Biochemist: The target is the chaperone NapD from Gammaproteobacteria: MSTGDEYHVASFVALVDHDEVSNVRSHIETLPGGEVHIQSETGKLVFTIEAPTHNHIAKQMDLLKDLQGMLSLAPVYHQYISE

The starting binder is a nanobody, numbered sequentially: QVQLQESGGGLVAAGGSLRLSCAASGNTSRLFRMGWYRQAPGKERELVASISRRGMINYADSVKGRFTISRDNAKNTVYLAMASLKPEDTAVYYCAAQRLDFNLERLTITLTFSYWGQGTQVTVSS

Computed backbone of the complex, before any changes:
Amino acid sequence: MSTGDEYHVASFVALVDHDEVSNVRSHIETLPGGEVHIQSETGKLVFTIEAPTHNHIAKQMDLLKDLQGMLSLAPVYHQYISE
Amino acid sequence: QVQLQESGGGLVAAGGSLRLSCAASGNTSRLFRMGWYRQAPGKERELVASISRRGMINYADSVKGRFTISRDNAKNTVYLAMASLKPEDTAVYYCAAQRLDFNLERLTITLTFSYWGQGTQVTVSS
Repeated sequence: MSTGDEYHVASFVALVDHDEVSNVRSHIETLPGGEVHIQSETGKLVFTIEAPTHNHIAKQMDLLKDLQGMLSLAPVYHQYISE
Repeated sequence: QVQLQESGGGLVAAGGSLRLSCAASGNTSRLFRMGWYRQAPGKERELVASISRRGMINYADSVKGRFTISRDNAKNTVYLAMASLKPEDTAVYYCAAQRLDFNLERLTITLTFSYWGQGTQVTVSS
């Protein structure tokens, strides 16, 4: 059984209402471990969330899907490292 | 691409300390995660420590409390402070880095450890 630190990172694609892109981006950038890497001209955000557990990422995903202007949110990639 | 250059290895007595540095150069934008692996003769390469651009850290259990990883994003440099060294820590230490690979048409991001340094020897005498 691993008792060491875990490290999780997941990537996401979000489609955000044009008028809310700045607010959603700012929200993601203020999350512990959140970072936006791509913002398209069409209102898509591609970002990552790092976290010590899978459950933290899952909770953030649930909260993000309810943000004002979030039209869709899809996970794309998940990696973890445990020791 | 990206070139990684380790420094700071050497011979040290058991109980001693060393500090490794790894400087990244070249196309270093979007280096996401950097870290240290080690390989002793006859053994597989193993993770020692890694640190993300946002400062999230992972250590191997065998080095917790003795080793400290840190990172200077402005210099694209990662450091490993090693204390209370044991003969079992003897190995070649490799710097590794993950870069975010973007595909804007598919809107995908992937991470692999894609870049490796040539290694620096750490030898801990009893």

How does it sit?

Structural biologist: Mostly against the target's strands. CDR1 reaches target Y7, V9, H37 and E50, CDR2 arginines pair with target E29 and E35, and a largely hydrophobic CDR3 covers target I38, V46, V76 and Y77. Every structure and binding outcome here is computed, not measured.

Biochemist: True or false: F32→R with N58→Y would outperform this baseline.

Structural biologist: False, it is predicted to underperform. In CDR1, F32 rests on target V9, H37 and E50, while CDR2's N58 only grazes the target. The variant has no reliable pose, so its contacts cannot explain the loss.

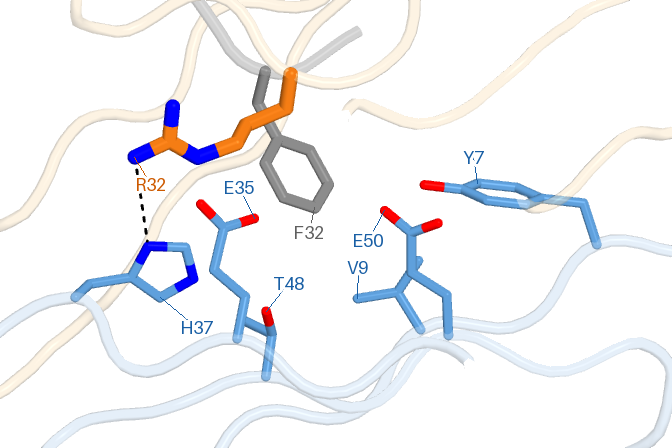
F32→R near target V9, H37 and E50, with the old side chain gray, the new one orange and target residues blue. Dashes in these pictures mark polar contacts in a single prediction; the description keeps to bonds found in a majority of the models.

Biochemist: Does F32→Q, M56→I, I109→T and T112→S at least match the baseline?

Structural biologist: No, it falls short in the prediction, again without a dependable pose. Binder T112 has no steady contact, but M56 lies on target Y7, E50 and A51, and I109 on target S11, H37 and V46. Losing nonpolar surface may contribute.

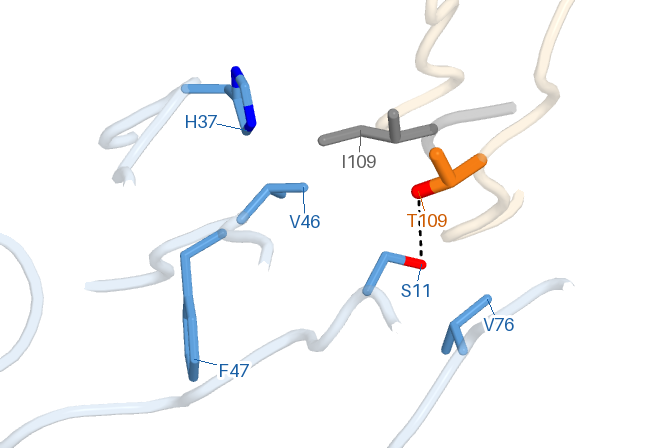
I109→T near target S11, H37 and V46.

Biochemist: What is the net effect of R54→K with T110→I?

Structural biologist: A predicted gain, and this becomes the baseline. In CDR2, lysine keeps the positive charge, the salt bridge to target E29 and the hydrogen bonds to the target backbone at E29 and G34. In CDR3, residue 110 moves from target Y77 to I81, a fitting hydrophobic partner for isoleucine. The pose shifts too, so neither mutation earns separate credit.

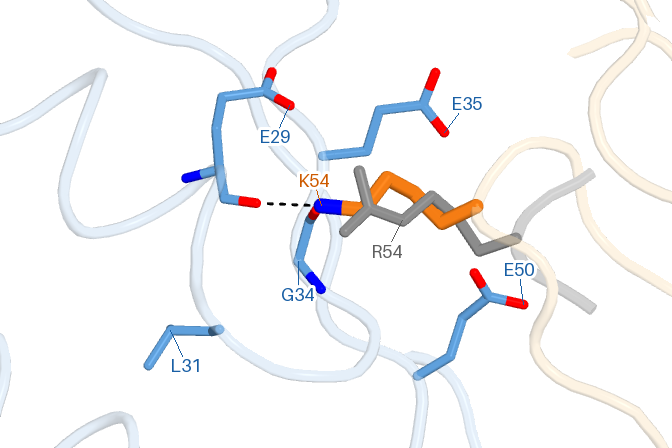
R54→K near target E29, G34 and E35.

Biochemist: What's the outcome of F32→H, S50→Y, T108→V and I109→V?

Structural biologist: A large predicted improvement, and we carry all four forward. Where F32 only packed, histidine hydrogen-bonds to target Y7 and E50. Binder S50 had no steady partner; tyrosine reaches target Y7 and the E6 backbone. V108 settles on target V76 and Y77. Residue 109 trades backbone bonds with target Y77 and Q79 for one to S11, and packs against target H37 and T48. In the shifted pose, binder R33 and Y37 also engage target E83. Any of these could contribute.

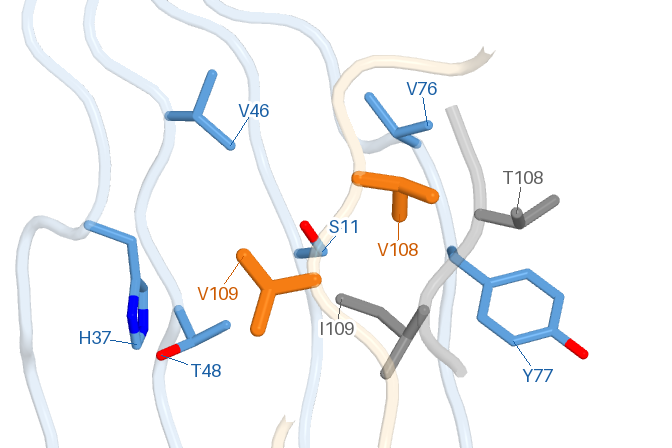
I109→V and T108→V near target S11, T48 and V76, with the old binder laid onto the new pose.

Biochemist: How do R30→Y and V108→I alter the interaction?

Structural biologist: It is diminished in the prediction. CDR1's R30 brushes target H37, and tyrosine finds no steady partner. Binder V108 sits against target V76 and Y77, whereas isoleucine merely skims S11 and Y77, so the extra carbon may fit poorly.

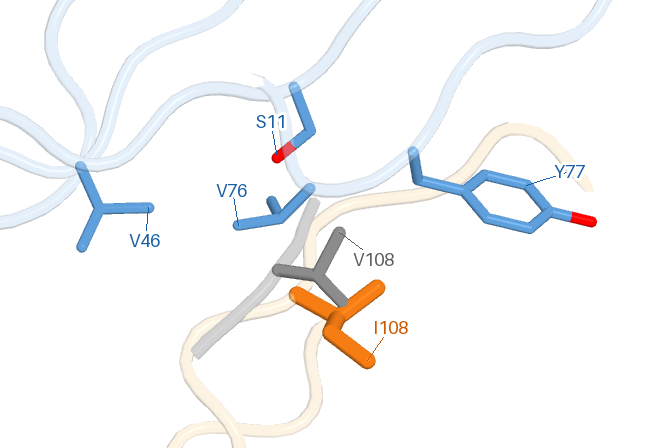
V108→I near target S11, V76 and Y77.

Biochemist: How would a binder carrying F102→H and S114→P fare?

Structural biologist: Likely far better, and it becomes the baseline. In CDR3, F102 lies on target I38 and V46; histidine keeps a ring against I38 and adds packing and a hydrogen bond with target H37. Binder L104 also reaches I38, though Y50 loses its bond to target E6. Residue 114 has no steady contact either way, but proline might stiffen the loop, so the credit stays unassigned.

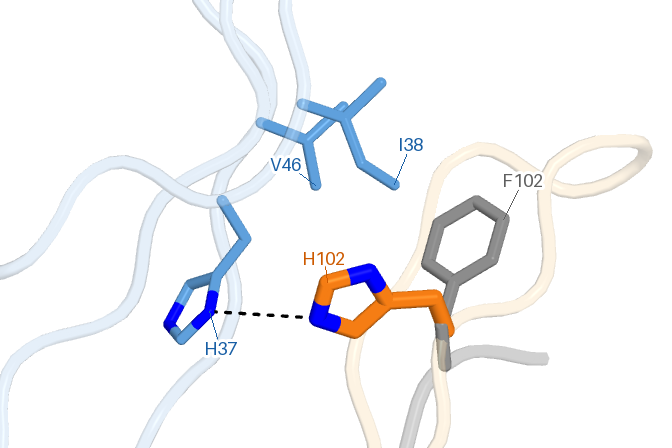
F102→H near target H37, I38 and V46.

Biochemist: True or false: R33→D, S52→D, I110→M and L111→V would beat the baseline.

Structural biologist: False, predicted binding is far worse, with no trustworthy pose. Binder R33 pairs with target E83 and S52 hydrogen-bonds to target E50, so both aspartates would probably face like charges. The other mutations disturb I110, now on target Y77, and L111, on target Y7 and V9.

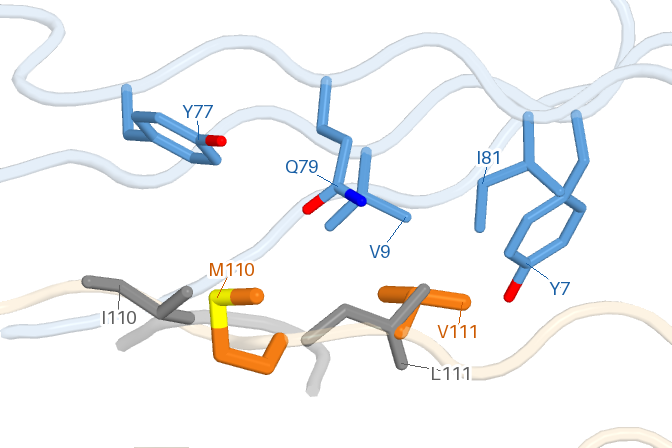
L111→V and I110→M near target Y7, V9 and Y77.

Biochemist: Is Y50→S, M56→I, H102→F and I110→T at least as good as the baseline?

Structural biologist: No, it is predicted to fall far short, and no pose is convincing. Three mutations undo parts of earlier gains, removing the ring on target Y7, the hydrogen bond to target H37 and the isoleucine on target Y77. The fourth replaces flexible methionine with a branched side chain beside target A51 and P52.

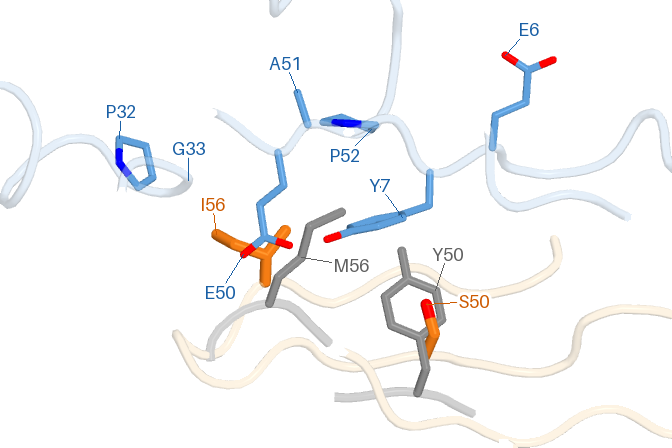
M56→I and Y50→S near target Y7, E50, A51 and P52.

Biochemist: What is the net effect of Y50→F with L107→F?

Structural biologist: A large predicted loss. Without its hydroxyl, binder residue 50 no longer rests steadily on target Y7. F107 keeps leucine's contact with target V46 and adds K44, but the salt bridges from binder R33 and K54 to target E83 and E29 disappear. Their loss may outweigh the added contacts.

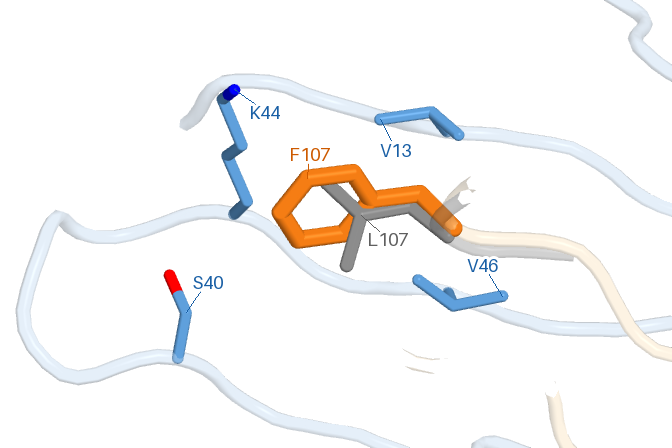
L107→F near target K44 and V46.

Biochemist: What's the outcome of M56→N with V109→Y?

Structural biologist: A steep predicted reduction, with no reliable pose. Asparagine is shorter and more polar than the methionine spanning target Y7 and E50 to P52. Tyrosine may be too bulky where binder V109 fits against target H37 and T48.

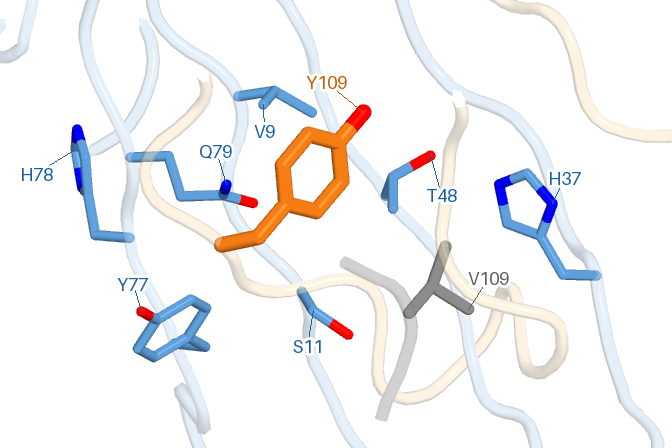
V109→Y near target S11, H37 and T48, with the variant laid onto the earlier design's pose.

Biochemist: How do Y50→S and V108→T alter the interaction?

Structural biologist: It is greatly diminished in the model. Serine loses tyrosine's hold on target Y7. Threonine, shaped like valine but polar, leaves target V76 and only grazes I38 and Y77. The pose shifts, and binder R33, Y37 and L47 lose their contacts with target E83.

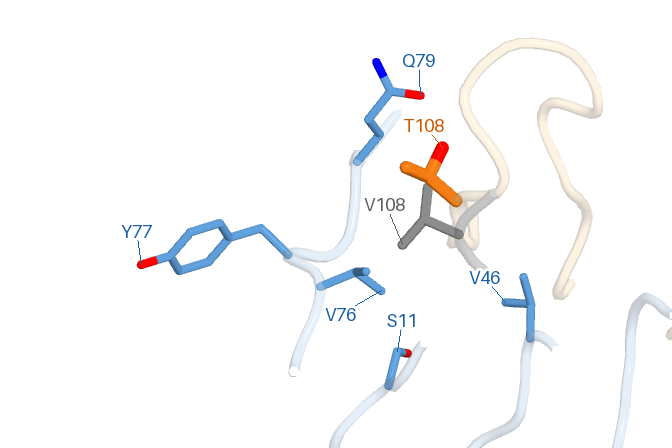
V108→T near target V76 and Y77.

Biochemist: How would V108→T fare alongside L111→A?

Structural biologist: Likely far worse, and the pose is uncertain. Threonine again puts a hydroxyl where valine meets target V76, while alanine removes most of the side chain covering target Y7 and V9. Both plausibly weaken CDR3's hydrophobic grip.

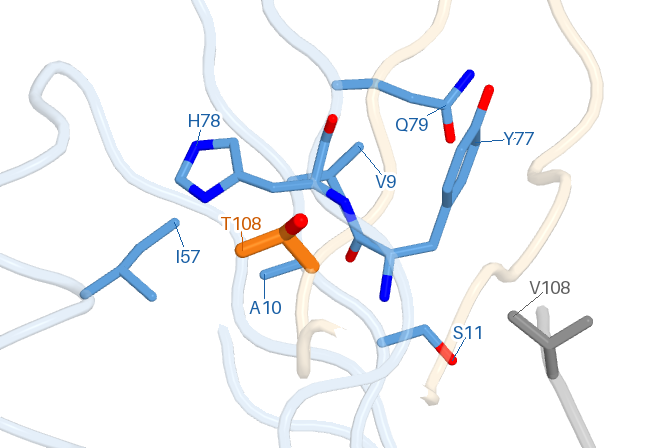
V108→T near target S11 and Y77, with the variant laid onto the earlier design's pose.

Biochemist: True or false: M56→I, Q98→G, V109→T and I110→T would outperform the baseline.

Structural biologist: False, it is expected to do far worse, and no credible pose emerges. The threonines add polarity where CDR3 meets target T48 and Y77, and the methionine on target Y7 is gone. Binder Q98 only brushes target I81, though glycine could loosen the loop.

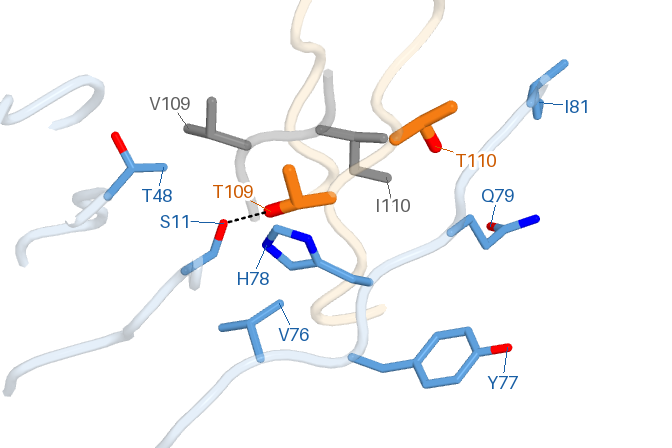
V109→T and I110→T near target S11, T48 and Y77.

Biochemist: Does Y50→R with L111→F hold its own against the baseline?

Structural biologist: No, it falls far short in the prediction, without a dependable pose. Both original residues lie against target Y7. A charged chain on one side and a rigid ring on the other may spoil that shared fit.

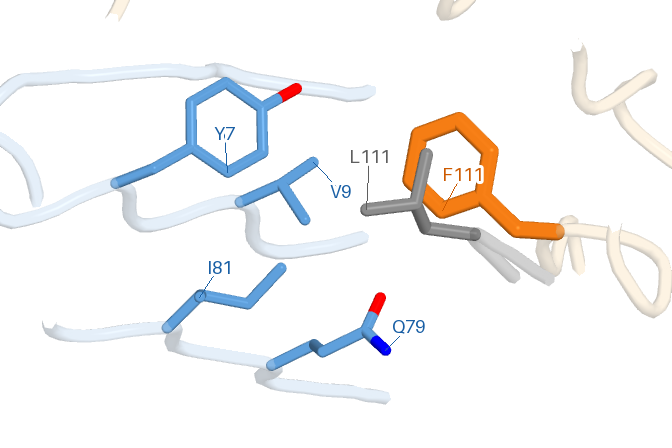
L111→F near target Y7, V9 and Q79.

Biochemist: What is the net effect of N58→F with L111→Y?

Structural biologist: A large predicted loss, again with no reliable pose. Binder N58 hardly reaches target D5, whereas L111 covers target Y7 and V9 and hydrogen-bonds through its backbone to Q79. Crowding there is plausible, but the new ring at 58 could also matter.

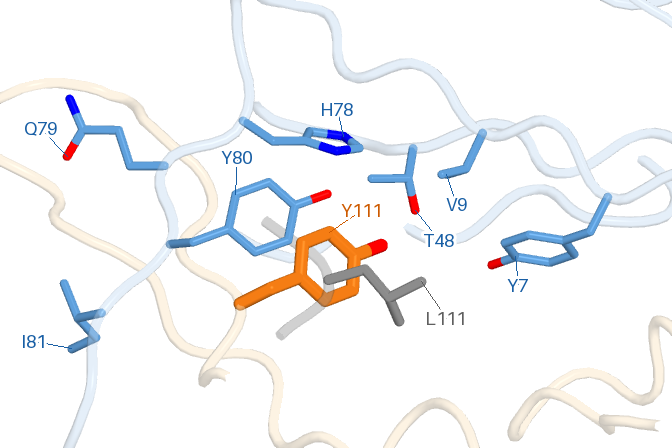
L111→Y near target Y7, V9 and Q79.

Biochemist: What's the outcome of R33→L with Q98→A?

Structural biologist: A large predicted reduction. Leucine keeps arginine's packing on target Y7 but loses I81 and the salt bridge to E83; alanine loses a faint contact with I81. As the pose shifts, binder Y37 and L47 also leave target E83, suggesting that arginine helps hold this end of the target.

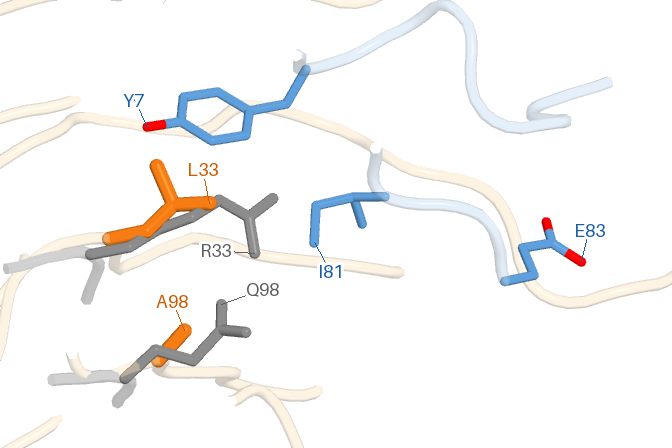
R33→L and Q98→A near target Y7, I81 and E83.

Biochemist: How do R33→V and N58→Y alter the interaction?

Structural biologist: It is predicted to weaken sharply, with no trustworthy pose. Valine has neither arginine's reach nor its charge for target E83. Tyrosine's effect near target D5 cannot be separated from that.

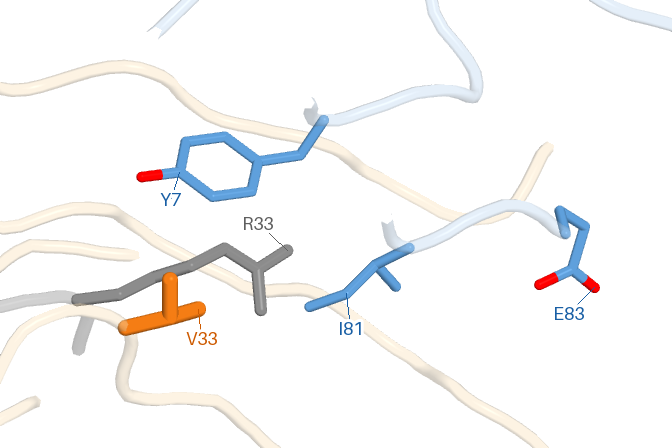
R33→V near target Y7, I81 and E83.

Biochemist: How would Y50→S with I110→T fare?

Structural biologist: Likely far worse. Threonine still rests on target Y77, but serine leaves target Y7. Binder N58 picks up Y7, apparently without compensating, while binder Y37, K54 and H102 lose polar links to target E83, E29 and H37, respectively.

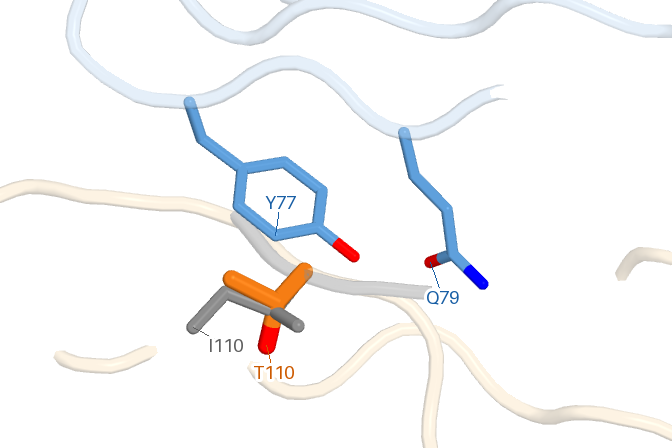
I110→T near target Y77 and Q79.

Biochemist: True or false: Y50→W with H102→F would outperform the baseline.

Structural biologist: False, it is predicted to underperform by far. Tryptophan still lies on target Y7, and phenylalanine on target H37 and I38, adding V46. But the hydrogen bond to H37 is lost, and the shifted pose gives up binder R33, Y37 and L47's contacts with target E83. Ring packing alone seems insufficient.

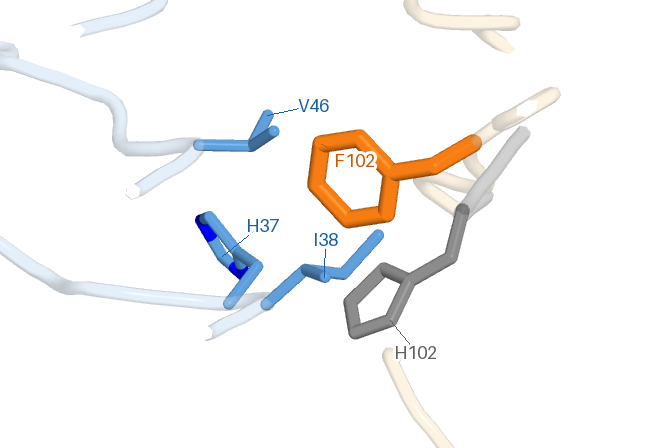
H102→F near target H37, I38 and V46.

Biochemist: Which design comes out best overall?

Structural biologist: The one carrying F32→H, S50→Y, R54→K, F102→H, T108→V, I109→V, T110→I and S114→P, with a confidently modelled interface and far better predicted binding than the start.

Its sequence is: QVQLQESGGGLVAAGGSLRLSCAASGNTSRLHRMGWYRQAPGKERELVAYISRKGMINYADSVKGRFTISRDNAKNTVYLAMASLKPEDTAVYYCAAQRLDHNLERLVVILTFPYWGQGTQVTVSS

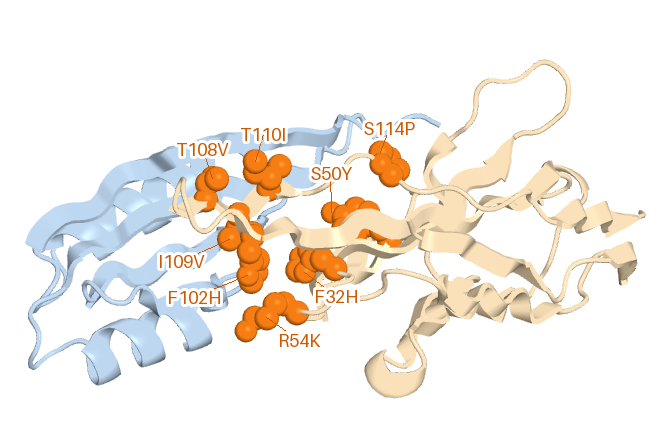
The whole final complex, target pale blue and binder pale orange, with side chains that differ from the start as orange spheres.

Biochemist: So what does this target want from a binder?

Structural biologist: The predictions favor positive charge facing its glutamates: binder R33 at E83, R53 at E35 and K54 at E29. They favor hydrogen-bonding side chains too: binder H32 for target Y7 and E50, S52 for E50, Y37 for E83 and H102 for H37. Around target Y7, they prefer tyrosine at 50, methionine at 56 and leucine at 111. Along the strands, they favor aliphatic CDR3 residues: L104 on target I38, L107 on V46, V108 on V76, V109 on T48 and I110 on Y77, with backbone bonds from V109 to target S11 and L111 to target Q79.

They disfavor losing the charge at binder position 33, putting threonine at 108 to 110, adding bulky rings at 109 or 111, and replacing Y50, even with another aromatic. Every variant combines mutations, so each single-position preference remains an inference.